# A minibinder against a Pseudomarimonas arenosa ACT domain-containing protein

The starting design was an 84-residue minibinder that laid its β-strands against a mostly helical surface of the target, an ACT domain-containing protein from Pseudomarimonas arenosa.

Target sequence: MLQALNPRLHPGCYVYACLTPEQAEQAGQHYQPLASFRETEAVTWIVPRTDAERHRWRAEFPCAWIQLDVHSALHAVGLTAAIATALAEHKLSCNIVAAYHHDHLFVPEEQAQQALRILKALQASQRAID

Starting binder: GIDLEELIEDKDGNVLLLPVEKGGKKIRRFFFKAKKLSDEEKVEIYEEIKKKYGKDAEFFAFSEKEDEFIRVKNEEEMLKVLNQ

Predicted starting complex, target first:
């Protein structure tokens, strides 16, 4: 629910790393990424930028991690669209990962504070609807 | 006067605009977090928005104390919230 969005910006910079299945299997024995998604081309890991640099993983998209403290509602209608629309009106990209407990946004590092402000404004706007 | 479109797209986020439909009518909500602006500049922006949109504009001010945007009814309330 937008009234309880409560966005929280995590510290640090993250990247999208591109690993072969073999790289992910080997690294995964001793490392846990923040997120993992397996595609036909490769395995995508979201990890701190410093970890990707240390392990020399191919990586792109320096980004910030914003968590929406509202509990995820995987069946909810309209929440993702409202967030994406608000960000798009200010020309920000919207990279949402819906996890079991919360939704998360990954936004370009330089847009982190603007994204946070827009999310707080969206929450305040929803609370003021009468 | 002030060019509202340039200010709204200011990356410092001094004033944000979110359009909302309310009873089939478009309302424009303006969110002030204008730490870098003088009180005179904040009032000038408020007045230009009010002149352009009238009752179809609603205003919010960011409270550093509450860490959130609070709806404000006039420029006096806006400055009080922004300067707390």
């Amino acid at each position: 629910m937008l009234q309880a969005l409560n966005p929280r910006l995590h510290p640090g910079c993250y990247v999208y790393a591109c690993l072969t299945p073999e790289q992910a299997e080997q690294a995964g024995q001793h490392y846990q990424p923040l997120a993992s998604f397996r595609e036909t081309e490769a395995v995508t890991w979201i990890v701190p930028r410093t970890d990707a640099e240390r392990h020399r993983w191919r990586a792109e998209f320096p980004c910030a991690w914003i968590q929406l403290d509202v509990h995820s509602a995987l069946h909810a209608v309209g929440l993702t669209a409202a967030i994406a629309t608000a960000l798009a009106e200010h020309k920000l990209s919207c990279n949402i990962v819906a996890a079991y407990h919360h939704d998360h946004l990954f936004v370009p590092e330089e847009q982190a504070q603007q994204a946070l402000r827009i999310l707080k404004a969206l929450q305040a706007s929803q609370r003021a609807i009468d | 006067g002030i060019d509202l479109e340039e200010l709204i797209e200011d990356k410092d986020g001094n004033v944000l605009l979110l359009p909302v439909e309310k009873g089939g009518k478009k309302i424009r909500r303006f969110f002030f977090k204008a730490k870098k602006l003088s009180d005179e500049e904040k009032v000038e922006i408020y007045e230009e928005i009010k002149k352009k949109y009238g009752k179809d504009a609603e205003f919010f001010a960011f409270s550093e104390k509450e860490d959130e945007f609070i709806r404000v009814k006039n420029e006096e309330e806006m400055l009080k919230v922004l300067n707390q």

The binder's Leu16, Leu18, Phe31, Phe60 and Phe69 formed a nonpolar patch on and around the target's Ala121. Binder Leu17 and Arg29 hydrogen-bonded to target His90 and Ser125, respectively, while binder Glu9, Asp67 and Glu68 formed salt bridges with target Lys91, Lys120 and Arg127. Every structure and binding outcome described here was computed, and none was measured.

Each step edited the running best and was compared with it. Residues numbered 86 or higher belong to the target, and the rest to the binder.

## The first two strands and the loop at position 33

The opening step put threonine in place of Phe31, and the variant ranked worse than the start. The ring in the second strand had rested on the target's Ala121 and Ser125, and without it the complex could not be modelled reliably. Such small target residues probably need a large partner to cover them.

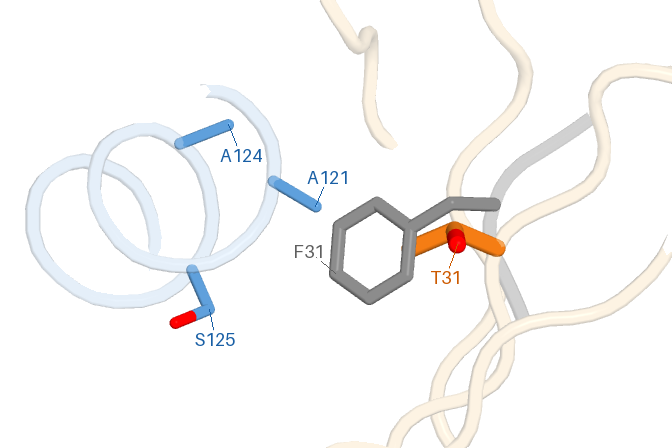
Threonine in place of Phe31 beside Ala121, Ala124 and Ser125, with the old side chain gray, the new one orange and the target's residues blue. The close-ups each come from a single predicted structure, whose polar contacts are dashed; the discussion ignores those that don't recur across predictions.

Lysine in place of Leu16, together with isoleucine in place of Leu18, scored below the start. Leu16 had lain against target His90, Arg117 and Ile118, and Leu18 against Ala86, Ala121 and Leu122. The variant's placement was uncertain. A positive charge near Arg117 could have been responsible, as could the changed branching at position 18.

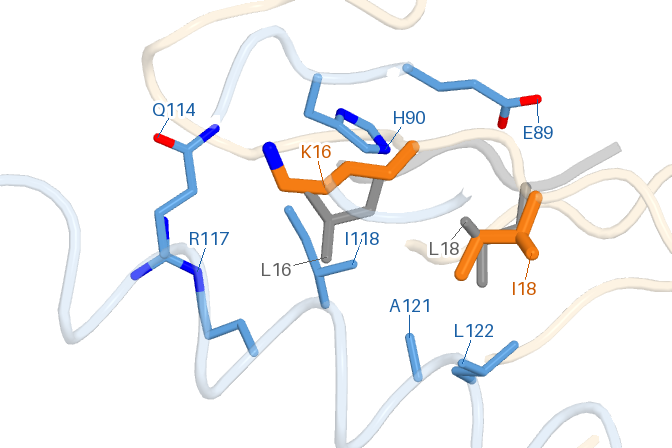
Lysine in place of Leu16 and isoleucine in place of Leu18, with target Glu89, His90, Gln114, Arg117, Ile118, Ala121 and Leu122.

With alanine in place of Lys33, the design ranked better and became the running best. This loop lysine had pressed against the target's Arg117, which alanine only grazed. Removing a long, positive side chain beside an arginine plausibly eased crowding or repulsion. The gain came even though Lys11 lost its backbone hydrogen bond to Arg117 and Pro19 its contact with Glu89.

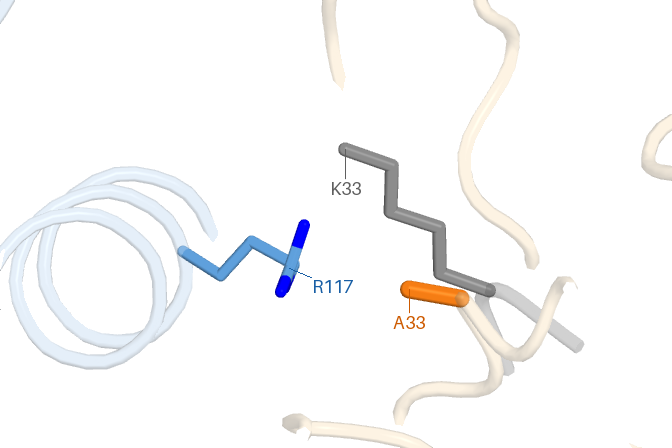
Alanine in place of Lys33, next to target Arg117.

## The third strand and the edge of the sheet

Tyrosine in place of Phe60 and leucine in place of Phe62 together ranked worse than the running best. Phe60 had covered the target's Ala124 and Ala128, while Phe62 only brushed Lys120. No dependable binding geometry emerged. A hydroxyl may have suited the alanine surface poorly, but the loss of the second ring could also have mattered.

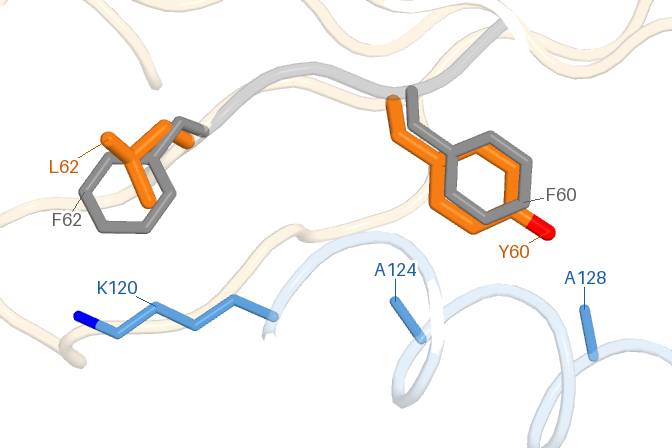
Tyrosine in place of Phe60 and leucine in place of Phe62, with target Lys120, Ala124 and Ala128.

The next step combined phenylalanine in place of Leu17 with lysine in place of Phe60, and scored far below the running best. Leu17 had bonded to target His90 through its backbone, but the variant gave no trustworthy complex in which to check that bond. Trading a ring for a charge over two alanines was a likely cost, though neither edit was tested alone.

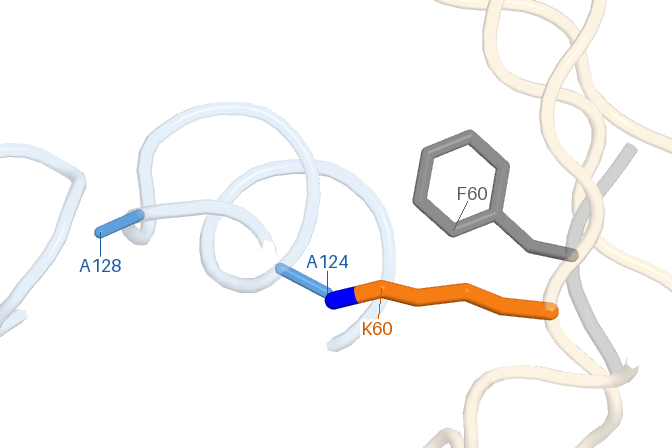
Lysine in place of Phe60, with target Ala124 and Ala128.

Glutamate in place of Leu17, paired with phenylalanine in place of Val20, ranked about level with the running best and was not kept. The hydrogen bond to target His90 survived, as a backbone contact can when the side chain changes. Phe20 settled against Ile129, which valine had hardly reached, without a net benefit for the pair.

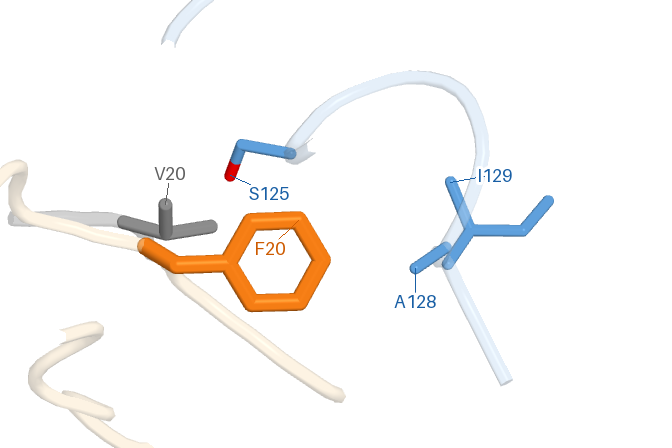
Phenylalanine in place of Val20, with target Ser125, Ala128 and Ile129.

## The loop at position 11 and the central patch

Tyrosine in place of Lys11 left the ranking essentially unchanged and was set aside. Lysine had just skimmed the target's Gln114, and tyrosine found no lasting partner. Elsewhere, Asp12 lost a backbone hydrogen bond to Arg117, Leu16 slipped off His90, and Lys35 came near the like charge of Arg117.

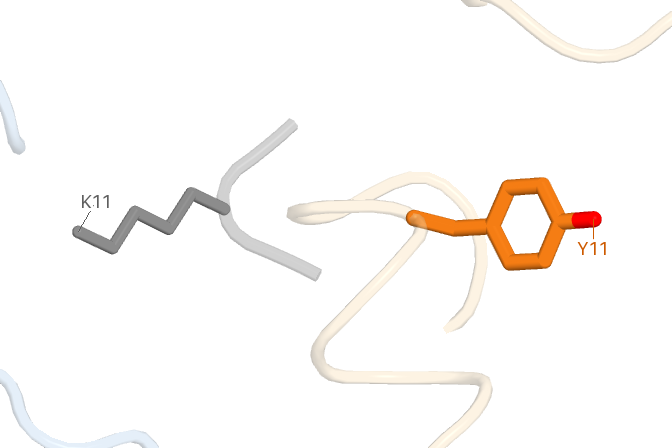
Tyrosine in place of Lys11, with the old binder laid onto the new pose and no target residue close enough to draw.

Isoleucine in place of Leu16 scored above the running best and was carried forward. It met the same target residues, His90, Arg117 and Ile118. The contacts did not explain the gain, since Phe60 also lost touch with Ala124 and Lys35 approached Arg117. One possibility is that isoleucine, which branches at its β-carbon, suited the strand better.

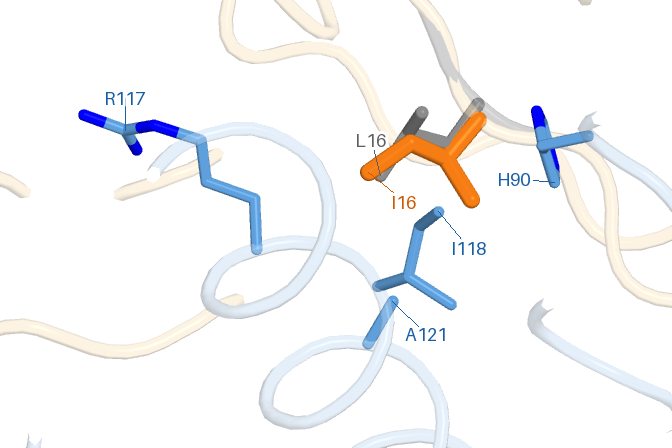
Isoleucine in place of Leu16, with target His90, Arg117, Ile118 and Ala121.

A variant with glutamine in place of Leu18 and tyrosine in place of Arg29 ranked far worse, and its position on the target was unresolved. Glutamine brought a polar amide to a site lined by Ala86, Ala121 and Leu122. Tyrosine removed the arginine that had hydrogen-bonded to Ser125, including its backbone. Either could have been costly.

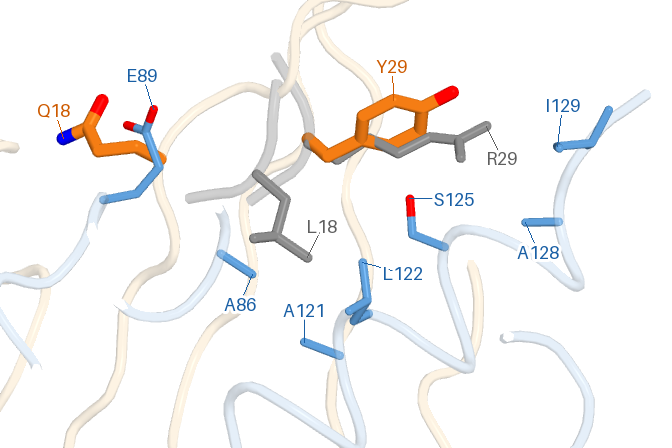
Glutamine in place of Leu18 and tyrosine in place of Arg29, laid onto the earlier design's pose, with target Ala86, Glu89, Ala121, Leu122, Ser125, Ala128 and Ile129.

Alanine in place of Glu5, glutamine in place of Asp10 and isoleucine in place of Leu17 scored about even with the running best and were not adopted. Position 5, in the first helix, had no stable target contact either way. Gln10 lacked aspartate's backbone hydrogen bond to Gln114, while Ile17 kept the bond to His90. Ile8 also came away from His90, and Leu18 from Ala86, at no evident net cost.

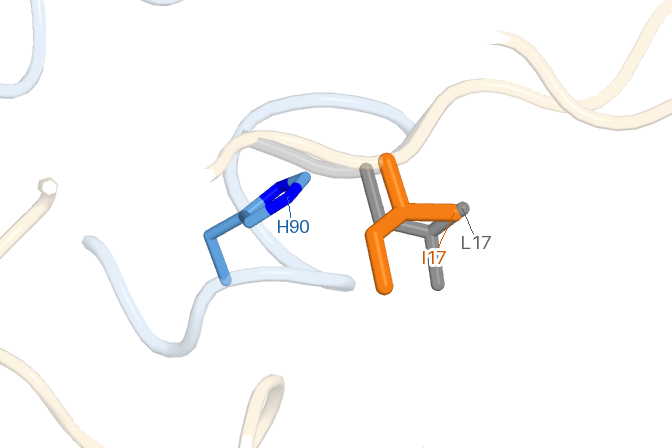
Isoleucine in place of Leu17, beside target His90.

Tryptophan in place of Leu18, with tyrosine in place of Phe69, scored far below the running best. Both original residues had touched the target's Ala121, and Phe69, in the fourth strand, also lay along Lys120. The variant could not be placed with confidence. Each edit added bulk and a polar group, which the centre of the patch may not have accommodated.

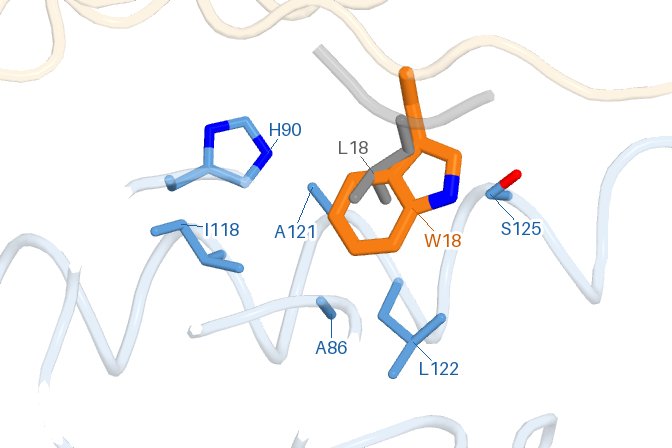
Tryptophan in place of Leu18, with target Ala86, His90, Ile118, Ala121, Leu122 and Ser125.

Serine in place of Lys11 and valine in place of Phe31 ranked far worse, also without a reliable model of the complex. Lys11 had made only a glancing contact with target Gln114, whereas Phe31 covered Ala121 and Ser125. The earlier threonine result made the missing ring the likelier cause, although serine may have contributed.

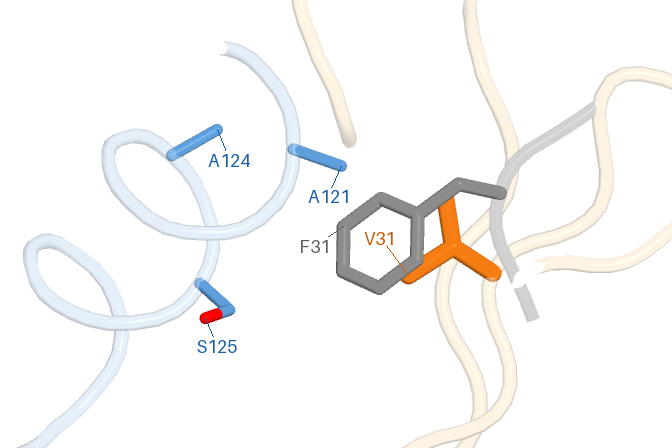
Valine in place of Phe31, with target Ala121, Ala124 and Ser125.

## The helices and the first strand

Serine in place of Glu9 and valine in place of Ile16 ranked better, and both entered the running best. Glu9 had leaned on the target's Lys91, while serine lightly touched Gln114. Val16 kept Arg117 and Ile118 but exchanged His90 for Ala121. Lys11 now rested on Glu110 and formed a backbone-to-backbone hydrogen bond with Gln114, so a reseated loop may have contributed to the gain.

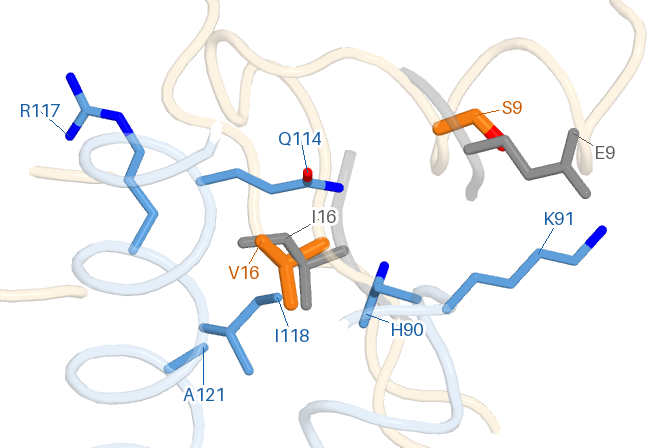
Valine in place of Ile16 and serine in place of Glu9, with target His90, Lys91, Gln114, Arg117, Ile118 and Ala121.

Phenylalanine in place of Val20, isoleucine in place of Phe32 and valine in place of Ile45 scored above the running best, and all three were kept. Phe20 brushed the target's Ser125, Ala128 and Ile129, where valine had grazed only Ser125. Positions 32 and 45 had no persistent target contact before or after, so any effect of theirs was presumably through the binder's fold. Arg29 gained a hydrogen bond to the backbone of Ala128, while Ile8 lost its contacts with His90 and Gln114. No single edit could be credited.

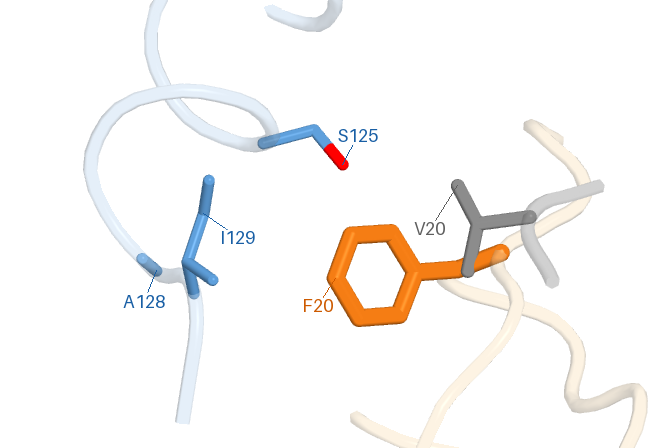
Phenylalanine in place of Val20, near target Ser125, Ala128 and Ile129.

Restoring isoleucine in place of Val16 ranked about the same, so valine stayed. Isoleucine reached the target's His90 again and retained Arg117, Ile118 and Ala121. Meanwhile Asp12 gained a backbone hydrogen bond to Arg117, and Phe62 lost contact with that arginine. The tie suggested that the earlier paired gain owed more to Ser9 than to Val16, although the background had since changed.

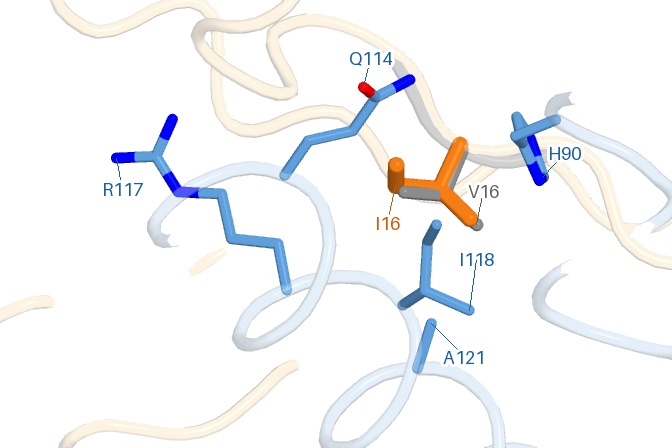
Isoleucine in place of Val16, with target His90, Gln114, Arg117, Ile118 and Ala121.

## The rim of the interface

Tyrosine in place of Lys11, tried on this newer background, scored on a par with the running best and was not retained. Both side chains lay against target Glu110 and Gln111, and both kept the backbone bond with Gln114. Asp10 added its own backbone hydrogen bond to Gln114. Lysine's charge appeared to matter little here.

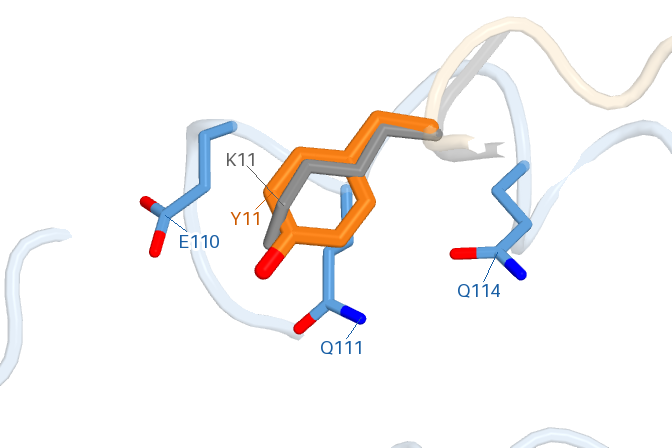
Tyrosine in place of Lys11, with target Glu110, Gln111 and Gln114.

With glutamine in place of Ala33, the design ranked worse. Alanine by now sat against the target's Arg117, and glutamine kept that contact while adding a hydrogen bond. Since both lysine and neutral glutamine fared worse than alanine, size seemed a better explanation than charge alone.

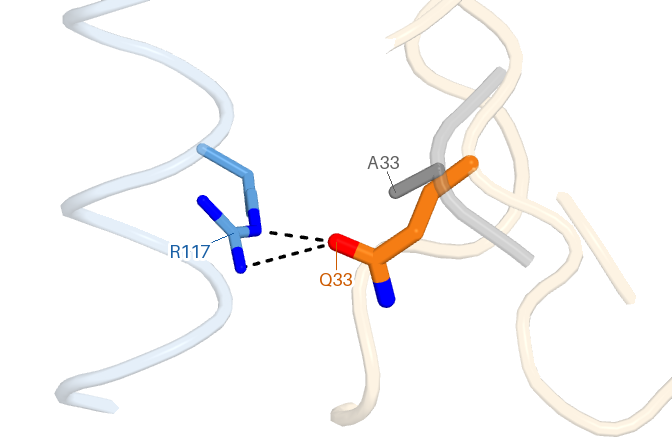
Glutamine in place of Ala33, next to target Arg117.

Glutamine in place of Arg29 scored far below the running best. Arginine had hydrogen-bonded to the backbone of target Ser125 and Ala128, made a further bond to Ser125, and rested against Ala128. Glutamine kept only hydrogen bonding to Ser125. It probably lacked the reach and positive charge to engage the backbone carbonyls where the target's helix ends.

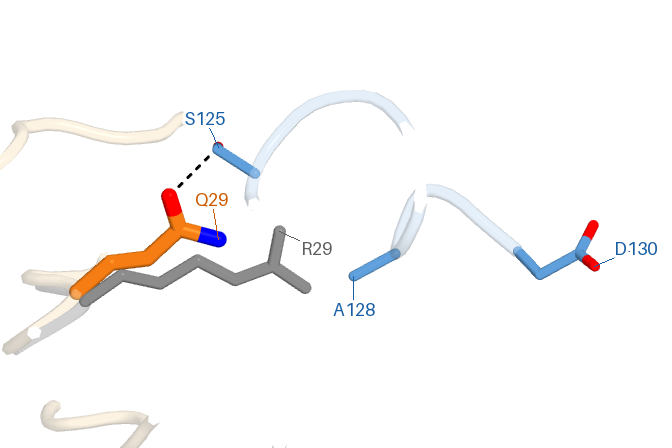
Glutamine in place of Arg29, with target Ser125, Ala128 and Asp130.

## What the target asks of a binder

The best design overall carried Ser9, Val16, Phe20, Ile32, Ala33 and Val45. It ranked far better than the start, and its interface was predicted with confidence.

Final binder: GIDLEELISDKDGNVVLLPFEKGGKKIRRFFIAAKKLSDEEKVEVYEEIKKKYGKDAEFFAFSEKEDEFIRVKNEEEMLKVLNQ

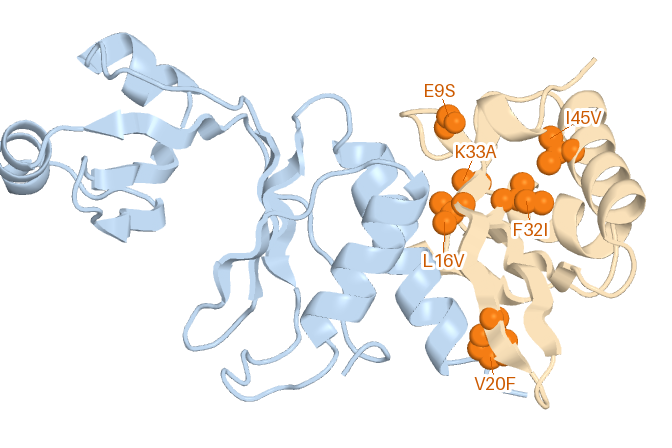
The whole final complex, with the target pale blue, the binder pale orange and the side chains that differ from the start as orange spheres.

The predictions favored a close-fitting nonpolar patch over the target's Ala121 and its neighbours. In the binder, that meant valine or isoleucine at 16, leucine at 18, and phenylalanine at 31, 60, 62 and 69. Shrinking Phe31 was unfavorable even alone. The evidence for keeping Leu18, Phe60, Phe62 and Phe69 came only from paired edits.

Around this patch, they favored arginine at 29 to bond with the target's backbone at Ser125 and Ala128, and a small residue at 33 beside Arg117. Glu64, Asp67 and Glu68 formed modelled salt bridges with target Arg117, Lys120 and Arg127, respectively, but were never varied. Positions 11 and 17 hydrogen-bonded through their backbones and accepted some quite different side chains.

The changes to avoid, on these predictions, were adding charge, polar groups or much bulk to the central patch, shortening Arg29, and lengthening the side chain at 33, even when that added a hydrogen bond.